# An antibody interface with a MerR-family regulator

The target is a MerR-family transcriptional regulator from Bacillales, possibly a single domain: MSKDYTINEAAKILGVHKDTIKYWEERNLIPRARRSIKNSPRHSYRIYNVDEIRAIAKIRGIYDVELDAAIHNFHIWERK

The starting binder is an antibody Fv: VH: QVQLVQSGAEVKKPGASVKVSCKASGYTFTTYAMNWVRQATGQGLEWMGWINPGRDKTGYAQKFQGRVTMTRNTSISTAYMELSSLRSEDTAVYYCARHYSLNWPTGLGYWGQGTTVTVSS VL: QSVLTQPPSVSAAPGQKVTISCSGSSSNIHGFAVSWYQQLPGTAPKLLIYQNNKRPSGIPDRFSGSKSGTSATLGITGLQTGDEADYYCGTLALDPKSDDVFGGGTKLTVL

Predicted complex (target, then binder):
Amino acid sequence: MSKDYTINEAAKILGVHKDTIKYWEERNLIPRARRSIKNSPRHSYRIYNVDEIRAIAKIRGIYDVELDAAIHNFHIWERK
Amino acid sequence: QVQLVQSGAEVKKPGASVKVSCKASGYTFTTYAMNWVRQATGQGLEWMGWINPGRDKTGYAQKFQGRVTMTRNTSISTAYMELSSLRSEDTAVYYCARHYSLNWPTGLGYWGQGTTVTVSS
Amino acid sequence: QSVLTQPPSVSAAPGQKVTISCSGSSSNIHGFAVSWYQQLPGTAPKLLIYQNNKRPSGIPDRFSGSKSGTSATLGITGLQTGDEADYYCGTLALDPKSDDVFGGGTKLTVL
């Protein structure tokens, strides 16, 4: 089962502010995010898997190899 | 097969408004934002803003806040740009444009033919 | 400071190579994907390069793009008289409070 990331985690991996990700979503530059099913629509939050983060990275011009390195480094730093 | 066809040339007096249309075909209209770009004679390209036709969301370039309104009619796959309080400096060709693909959303790959708007007294 | 700067004009003979630069006023080019457009006289702009260095279908490989630091470059080899046009770079705004931006344009003359 692939790991799901929050918008804050995705933003850190991508090197952007979370509001930038929301802006791109509103503009149809990236797909509408999946939502957590644990909450009501008023309390749901955006979730992303690795493939979805790769799609967002296309706006920044990050290639899949560079992105895989960024995801790996994010996990290393988050565990410290 | 993606095609963007714009409304015809307009001549307006200062202080009037203009509404340019852009009819889209060859793709699902609601899945791509529509961008508007203008170009005055002998000048460069100037981004005006975008509309997401599926969610009726807009974002306007800072220069045009308060004067521009972007709308759409999804039943006829048509986007509109309205510019109010026209001045002579608004004389330009106005283009609608869509990104090349969703997989690579960072280039405007499809452009309308342009709509000439002339503002003169 | 949020402008993209291009030389106003460049020229070269048929068969030669030219490059057109696009310089950002900050690190914004560094963090954004760059696109390039050709505008032949009397026509709408045409996408030549997207995602810094990719060509849409139908664009010949003598057109190339690159990006380094806060600068992007369009390269045109095997120059033809039909390449005489205005060329624009463009970027997508990273910050939702900022605008998308085009460079001021470069007029290419083929002598």
């Amino acid at each position: 089962m692939s790991k799901d990331y929050t918008i804050n985690e995705a933003a850190k991996i991508l090197g952007v502010h979370k509001d930038t990700i929301k802006y791109w979503e509103e503009r149809n530059l990236i797909p509408r995010a999946r939502r957590s099913i644990k909450n009501s629509p008023r309390h749901s939050y955006r979730i992303y898997n690795v493939d979805e983060i790769r799609a967002i990275a296309k706006i920044r011009g990050i290639y899949d190899v560079e992105l895989d390195a960024a995801i790996h480094n994010f996990h290393i730093w988050e565990r410290k | 097969q993606v095609q963007l066809v714009q409304s015809g040339a307009e001549v307006k007096k200062p202080g009037a408004s203009v509404k340019v249309s852009c009819k889209a075909s060859g793709y699902t209209f609601t899945t791509y934002a529509m961008n508007w770009v203008r170009q005055a004679t002998g000048q460069g390209l100037e981004w005006m803003g975008w509309i997401n036709p599926g969610r009726d969301k807009t974002g306007y370039a800072q220069k045009f806040q308060g004067r521009v309104t972007m709308t759409r009619n999804t039943s006829i796959s048509t986007a509109y740009m309205e510019l109010s309080s026209l001045r002579s400096e608004d004389t330009a060709v106005y283009y609608c444009a869509r990104h090349y693909s969703l997989n690579w959303p960072t280039g405007l790959g499809y452009w309308g033919q342009g709509t000439t708007v002339t503002v003169s007294s | 400071q949020s402008v993209l700067t291009q030389p106003p004009s460049v020229s070269a003979a048929p068969g030669q190579k030219v490059t057109i630069s696009c310089s950002g006023s900050s690190s914004n080019i560094h963090g954004f994907a760059v696109s390039w457009y050709q505008q032949l006289p009397g026509t709408a702009p045409k996408l030549l390069i997207y995602q810094n260095n990719k060509r849409p279908s139908g664009i010949p490989d003598r057109f190339s793009g690159s990006k380094s630091g806060t600068s992007a470059t369009l390269g045109i080899t095997g120059l033809q008289t039909g390449d005489e046009a205005d060329y624009y770079c463009g970027t997508l705004a990273l910050d939702p409070k900022s605008d998308d931006v085009f460079g001021g344009g470069t007029k290419l003359t083929v002598l």

The site centers on target Y23, W24, E26 and R27, which are helical, the adjoining loop residues N28 and L29, and a second helical stretch, K58 to R60. Numbering is sequential along each chain and follows no antibody scheme.

All structures and effects on binding come from computation, not experiment. Each variant is compared with the parent sequence, the best design so far, and only improvements are carried forward.

## Loops around target L29 and K58 to R60

Light-chain L92Y replaces a CDR-L3 leucine that rests against target L29. On this prediction, binding would be weaker. The variant cannot be placed reliably, but tyrosine may be too bulky or polar for this hydrophobic contact.

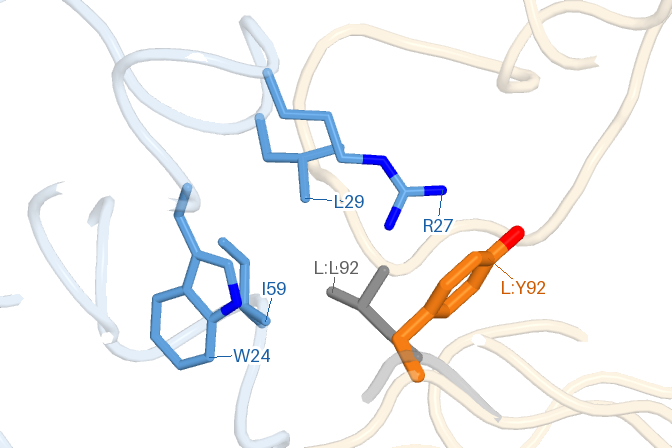
Light-chain L92Y is overlaid on the parent pose, with the old side chain gray, the new one orange, and target W24, R27, L29 and I59 blue. In every panel, a dashed line is a polar contact in that particular model; a bond that most other predictions lack is treated as absent in the text.

Heavy-chain W104S replaces a CDR-H3 tryptophan that only grazes target K58. Set against the parent sequence, the variant has superior predicted binding and becomes the new parent. Serine makes no persistent target contact, so the benefit probably comes from removing a large ring that contributes little.

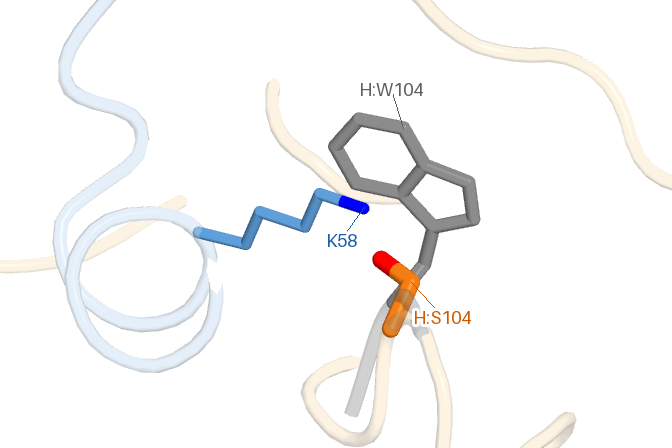
Heavy-chain W104S is shown with target K58.

Light-chain F32V changes a CDR-L1 phenylalanine that brushes target R60. The modelled hold on the target tightens, and the replacement is kept. Valine lies against target W24, as light-chain L94 now does, and light-chain H30 gains a backbone hydrogen bond to target R60. The smaller side chain may let both loops settle closer.

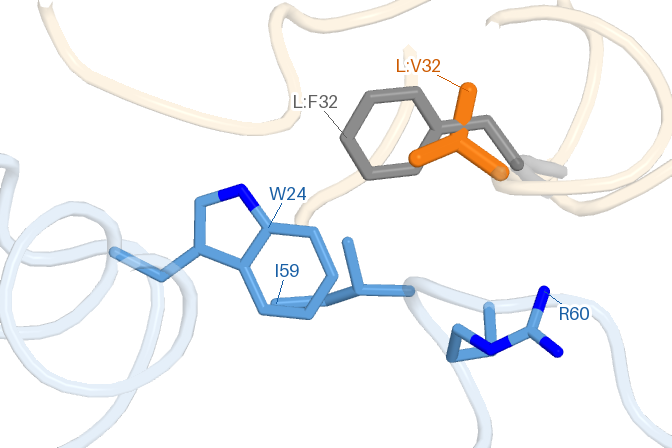
Light-chain F32V is shown with target W24, I59 and R60.

## The Y23 helix and the I59 surface

Heavy-chain W50D and N103D come together. In CDR-H2, W50 hydrogen-bonds to target Y23 and lies across Y23, E26 and R27, while in CDR-H3, N103 makes a backbone hydrogen bond to target K58. Binding is predicted to be far weaker, and no dependable pose emerges. Exchanging a broad ring for a negative charge near target E26 is plausibly costly, although the two effects cannot be separated.

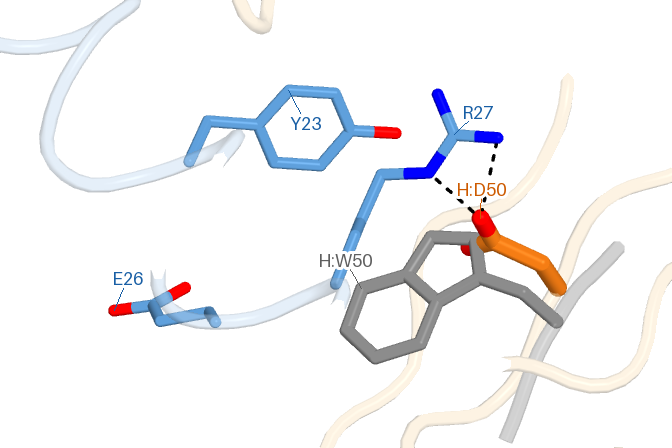
Heavy-chain W50D is shown with target Y23, E26 and R27.

Heavy-chain P105L replaces a CDR-H3 proline seated against target L29 and I59. Compared with the parent sequence, computed binding is inferior. Leucine retains only a glancing contact with target L29, perhaps because proline's rigid ring is needed to shape the loop.

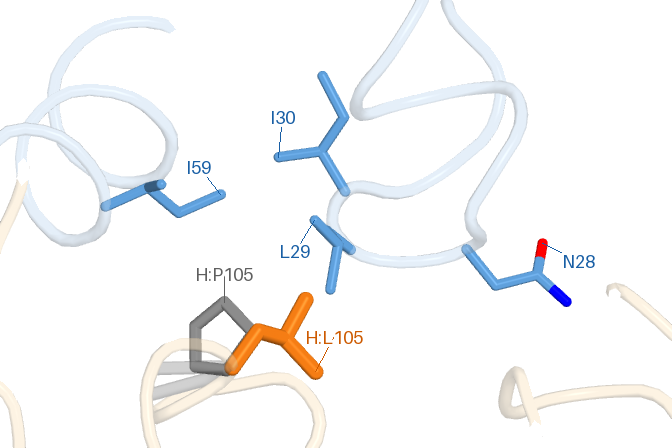
Heavy-chain P105L is shown with target N28, L29, I30 and I59.

Light-chain L94V shortens a CDR-L3 leucine that contacts target W24 and makes a backbone hydrogen bond to target T20. The predicted hold is essentially unchanged. Valine loses the packing but keeps the bond, suggesting that the backbone matters more here than side-chain reach.

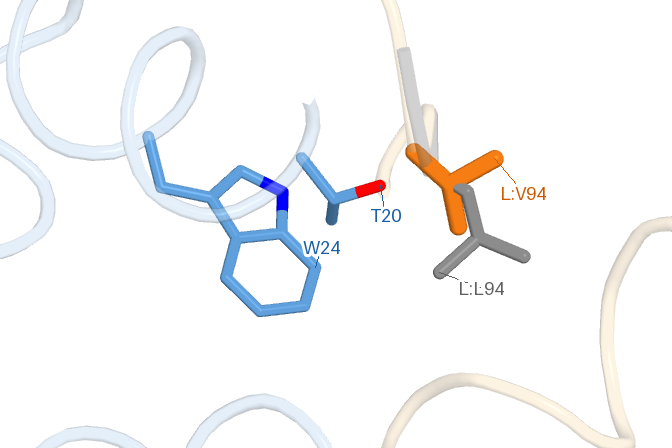
Light-chain L94V is shown with target T20 and W24.

Heavy-chain P105F puts an aromatic ring in place of the proline contacting target L29 and I59. On this prediction, binding would weaken. Phenylalanine preserves both contacts, but light-chain H30 loses its backbone hydrogen bond to target R60. As with leucine, hydrophobic bulk seems a poor substitute for proline's compact, constrained shape.

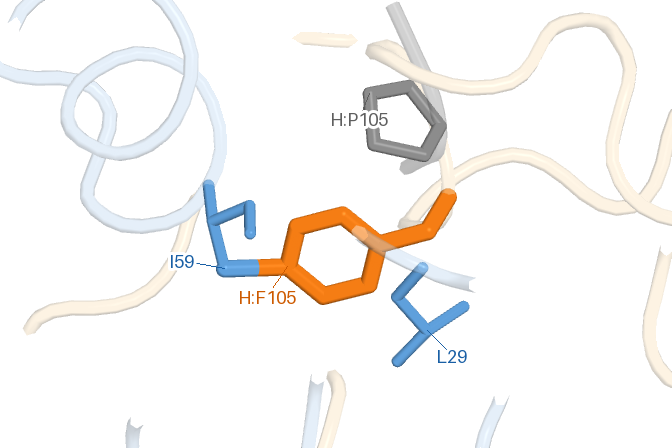
Heavy-chain P105F is shown with target L29 and I59.

Heavy-chain T106N alters the neighboring threonine, which leans on target I59. Variant and parent sequence are about equal in predicted binding. Asparagine scarcely reaches I59, and the bond from light-chain H30 to target R60 disappears here too. That loss alone is therefore unlikely to explain the phenylalanine result.

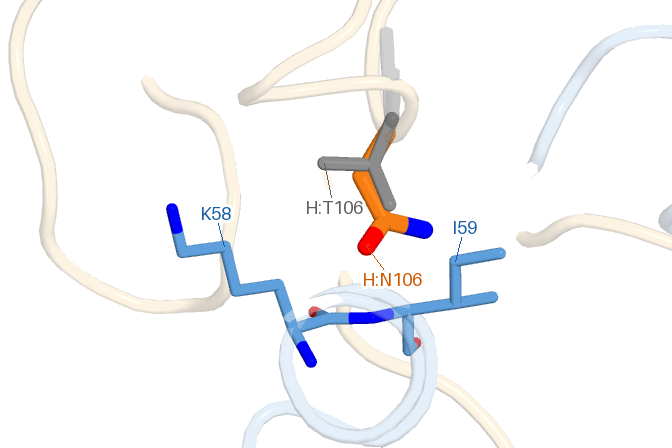
Heavy-chain T106N is shown with target K58 and I59.

## The turn at target E26 to N28

Heavy-chain A33H enlarges a CDR-H1 alanine in faint contact with target R27 and N28. The modelled hold loosens greatly. No reliable arrangement is found, but a reasonable inference is that the space beside the target has no room for a histidine ring.

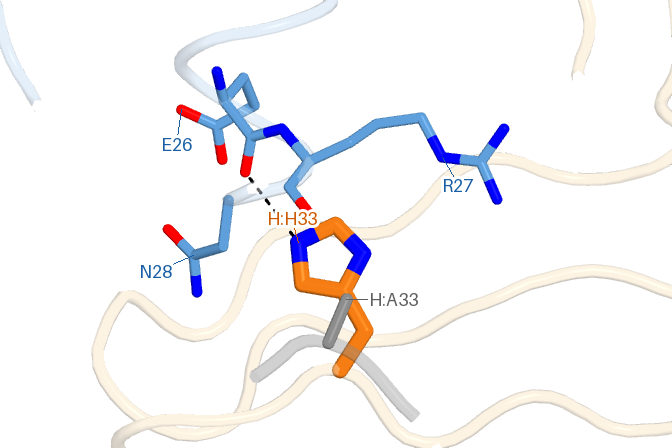
Heavy-chain A33H is shown with target E26, R27 and N28.

Heavy-chain N52K is paired with light-chain V32Y. The CDR-H2 asparagine hydrogen-bonds to target N28 and the backbone of target E26, while the valine meets target W24. Together they are expected to make binding much weaker, and the pose is uncertain. Lysine may miss the short polar contacts, and tyrosine may restore unwanted bulk, but neither can be blamed individually.

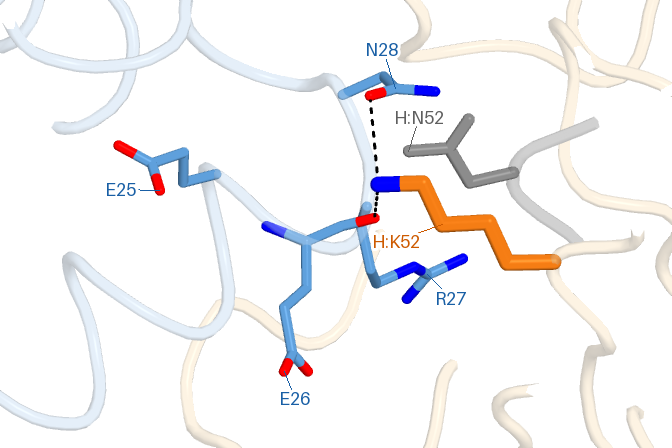
Heavy-chain N52K is shown with target E25, E26, R27 and N28.

## Light-chain loops beside target Y23 and R60

Light-chain D95S removes the charge from a CDR-L3 residue that skims target Y23. Computed binding is practically indistinguishable from that of the parent sequence. Serine makes the same marginal contact, although light-chain V32 no longer packs against target W24. The charge appears to contribute little.

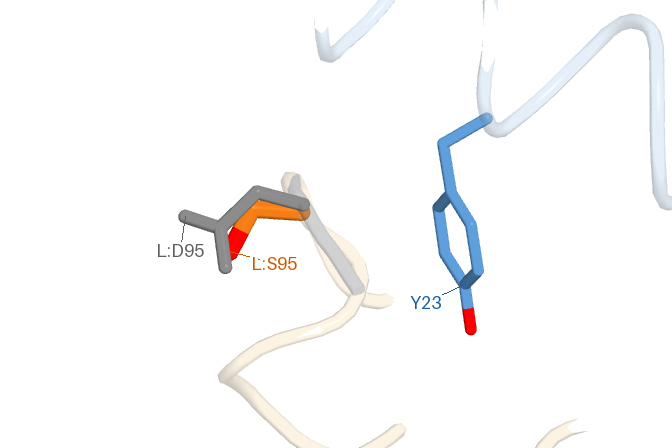
Light-chain D95S is shown with target Y23.

Light-chain H30G and G31V change adjacent CDR-L1 residues, each with a backbone hydrogen bond to target R60. The predicted hold tightens, and both enter the parent sequence. Light-chain G30 only brushes R60, while V31 keeps its bond and adds packing against that arginine. Valine may cover the nonpolar part of the arginine side chain while glycine lets the loop adjust, but the credit belongs to the pair.

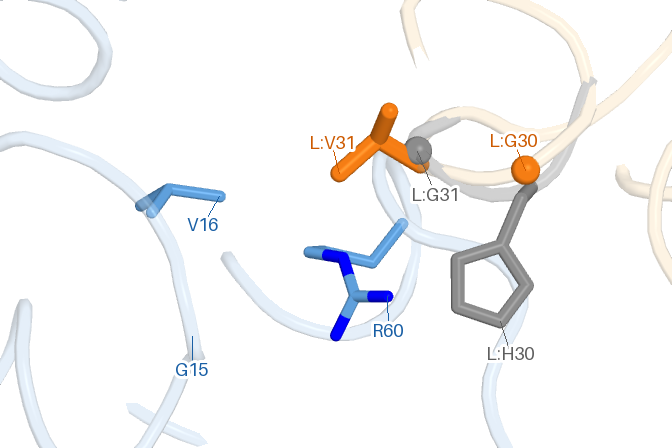
Light-chain H30G and G31V are shown with target G15, V16 and R60.

Light-chain P96F replaces a CDR-L3 proline lying against target Y23. On this prediction, binding would be weaker. Phenylalanine finds no lasting contact, and other interactions shift. Light-chain V32 moves from target W24 to I59, light-chain L92 leaves target L29, and light-chain A93 loses its backbone hydrogen bond to target W24. New contacts, from heavy-chain A33 to target R27 and light-chain Q51 to the target K58 backbone, apparently fail to compensate. Proline may position the whole loop.

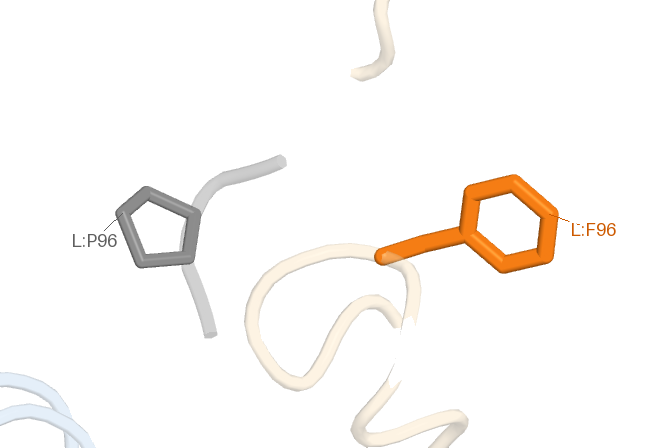
Light-chain P96F is shown with the parent binder overlaid on the variant's pose.

## Heavy-chain loops along target Y23 to N28

Heavy-chain W50R replaces the tryptophan that spans target Y23, E26 and R27 and hydrogen-bonds to Y23. Against the parent sequence, predicted binding is far inferior, with no trustworthy pose. Arginine could in principle pair with target E26, but it would also lie near the positive R27. Like aspartate, it lacks the broad aromatic face that this surface seems to prefer.

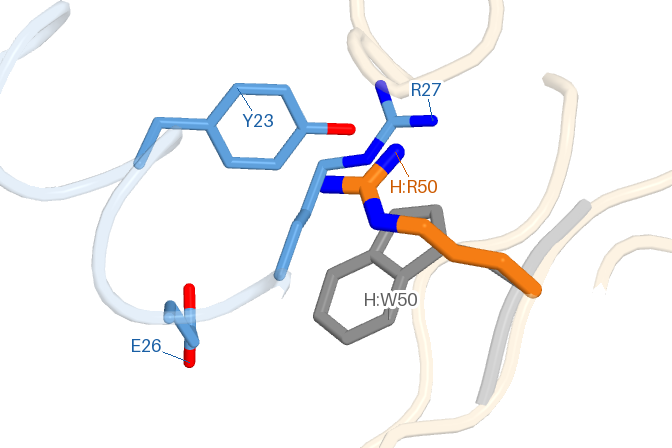
Heavy-chain W50R is overlaid on the parent pose beside target Y23, E26 and R27.

Heavy-chain T31V changes a CDR-H1 threonine that just reaches target N28. The modelled hold stays about the same. Valine makes a backbone hydrogen bond to N28, but the contacts do not explain why this brings no benefit.

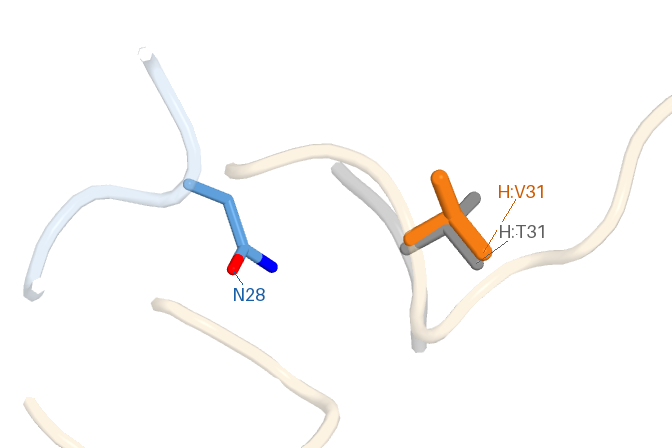
Heavy-chain T31V is shown with target N28.

Heavy-chain N52W replaces the asparagine bonded to target N28 and the target E26 backbone. Binding is predicted to be far weaker, and the complex cannot be modelled with confidence. Asparagine's small amide both donates and accepts hydrogen bonds, a fit that probably neither tryptophan nor lysine can reproduce.

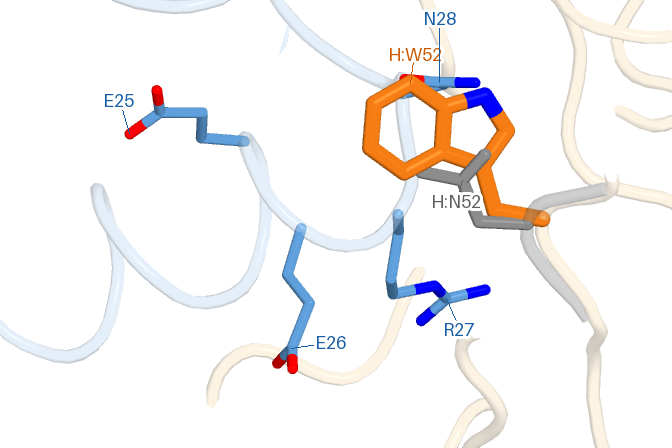
Heavy-chain N52W is overlaid on the parent pose beside target E25, E26, R27 and N28.

## The interface as a whole

The highest-ranked design carries heavy-chain W104S and light-chain H30G, G31V and F32V: VH: QVQLVQSGAEVKKPGASVKVSCKASGYTFTTYAMNWVRQATGQGLEWMGWINPGRDKTGYAQKFQGRVTMTRNTSISTAYMELSSLRSEDTAVYYCARHYSLNSPTGLGYWGQGTTVTVSS VL: QSVLTQPPSVSAAPGQKVTISCSGSSSNIGVVAVSWYQQLPGTAPKLLIYQNNKRPSGIPDRFSGSKSGTSATLGITGLQTGDEADYYCGTLALDPKSDDVFGGGTKLTVL

Its predicted binding is far better than that of the starting design, and its interface is modelled with moderate confidence.

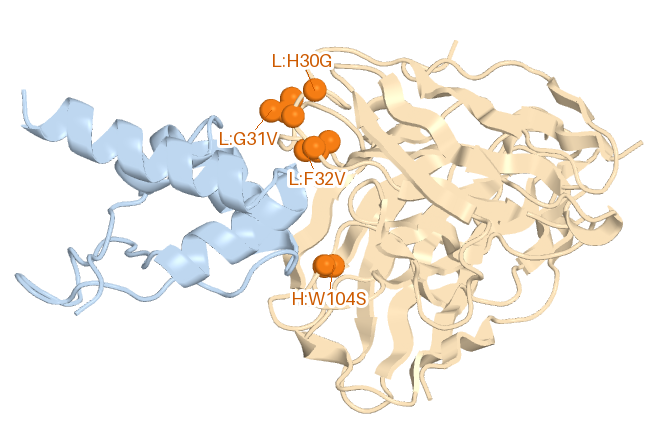
The whole complex is shown with the target pale blue, the binder pale orange, and side chains that differ from the start as orange spheres.

Along target Y23 to N28, the predictions favor a broad aromatic residue at heavy-chain W50, a compact amide at heavy-chain N52 and a small side chain at heavy-chain A33. Target R27 also receives a hydrogen bond from heavy-chain N35 and a salt bridge from light-chain D100, although no variant tests either.

Against target Y23, L29 and I59, they favor the prolines at light-chain 96 and heavy-chain 105 and the leucine at light-chain 92. Near target W24 and R60, they prefer glycine followed by two valines at light-chain 30 to 32, and near target K58, serine over tryptophan at heavy-chain 104. Light-chain 94 and 95 and heavy-chain 31 and 106 tolerate the modest replacements tried.

Overall, the predictions favor compact residues around a central tryptophan. They argue against charging that position, exchanging the contact prolines for larger hydrophobic residues, or adding bulk beside the turn at target E26 to N28.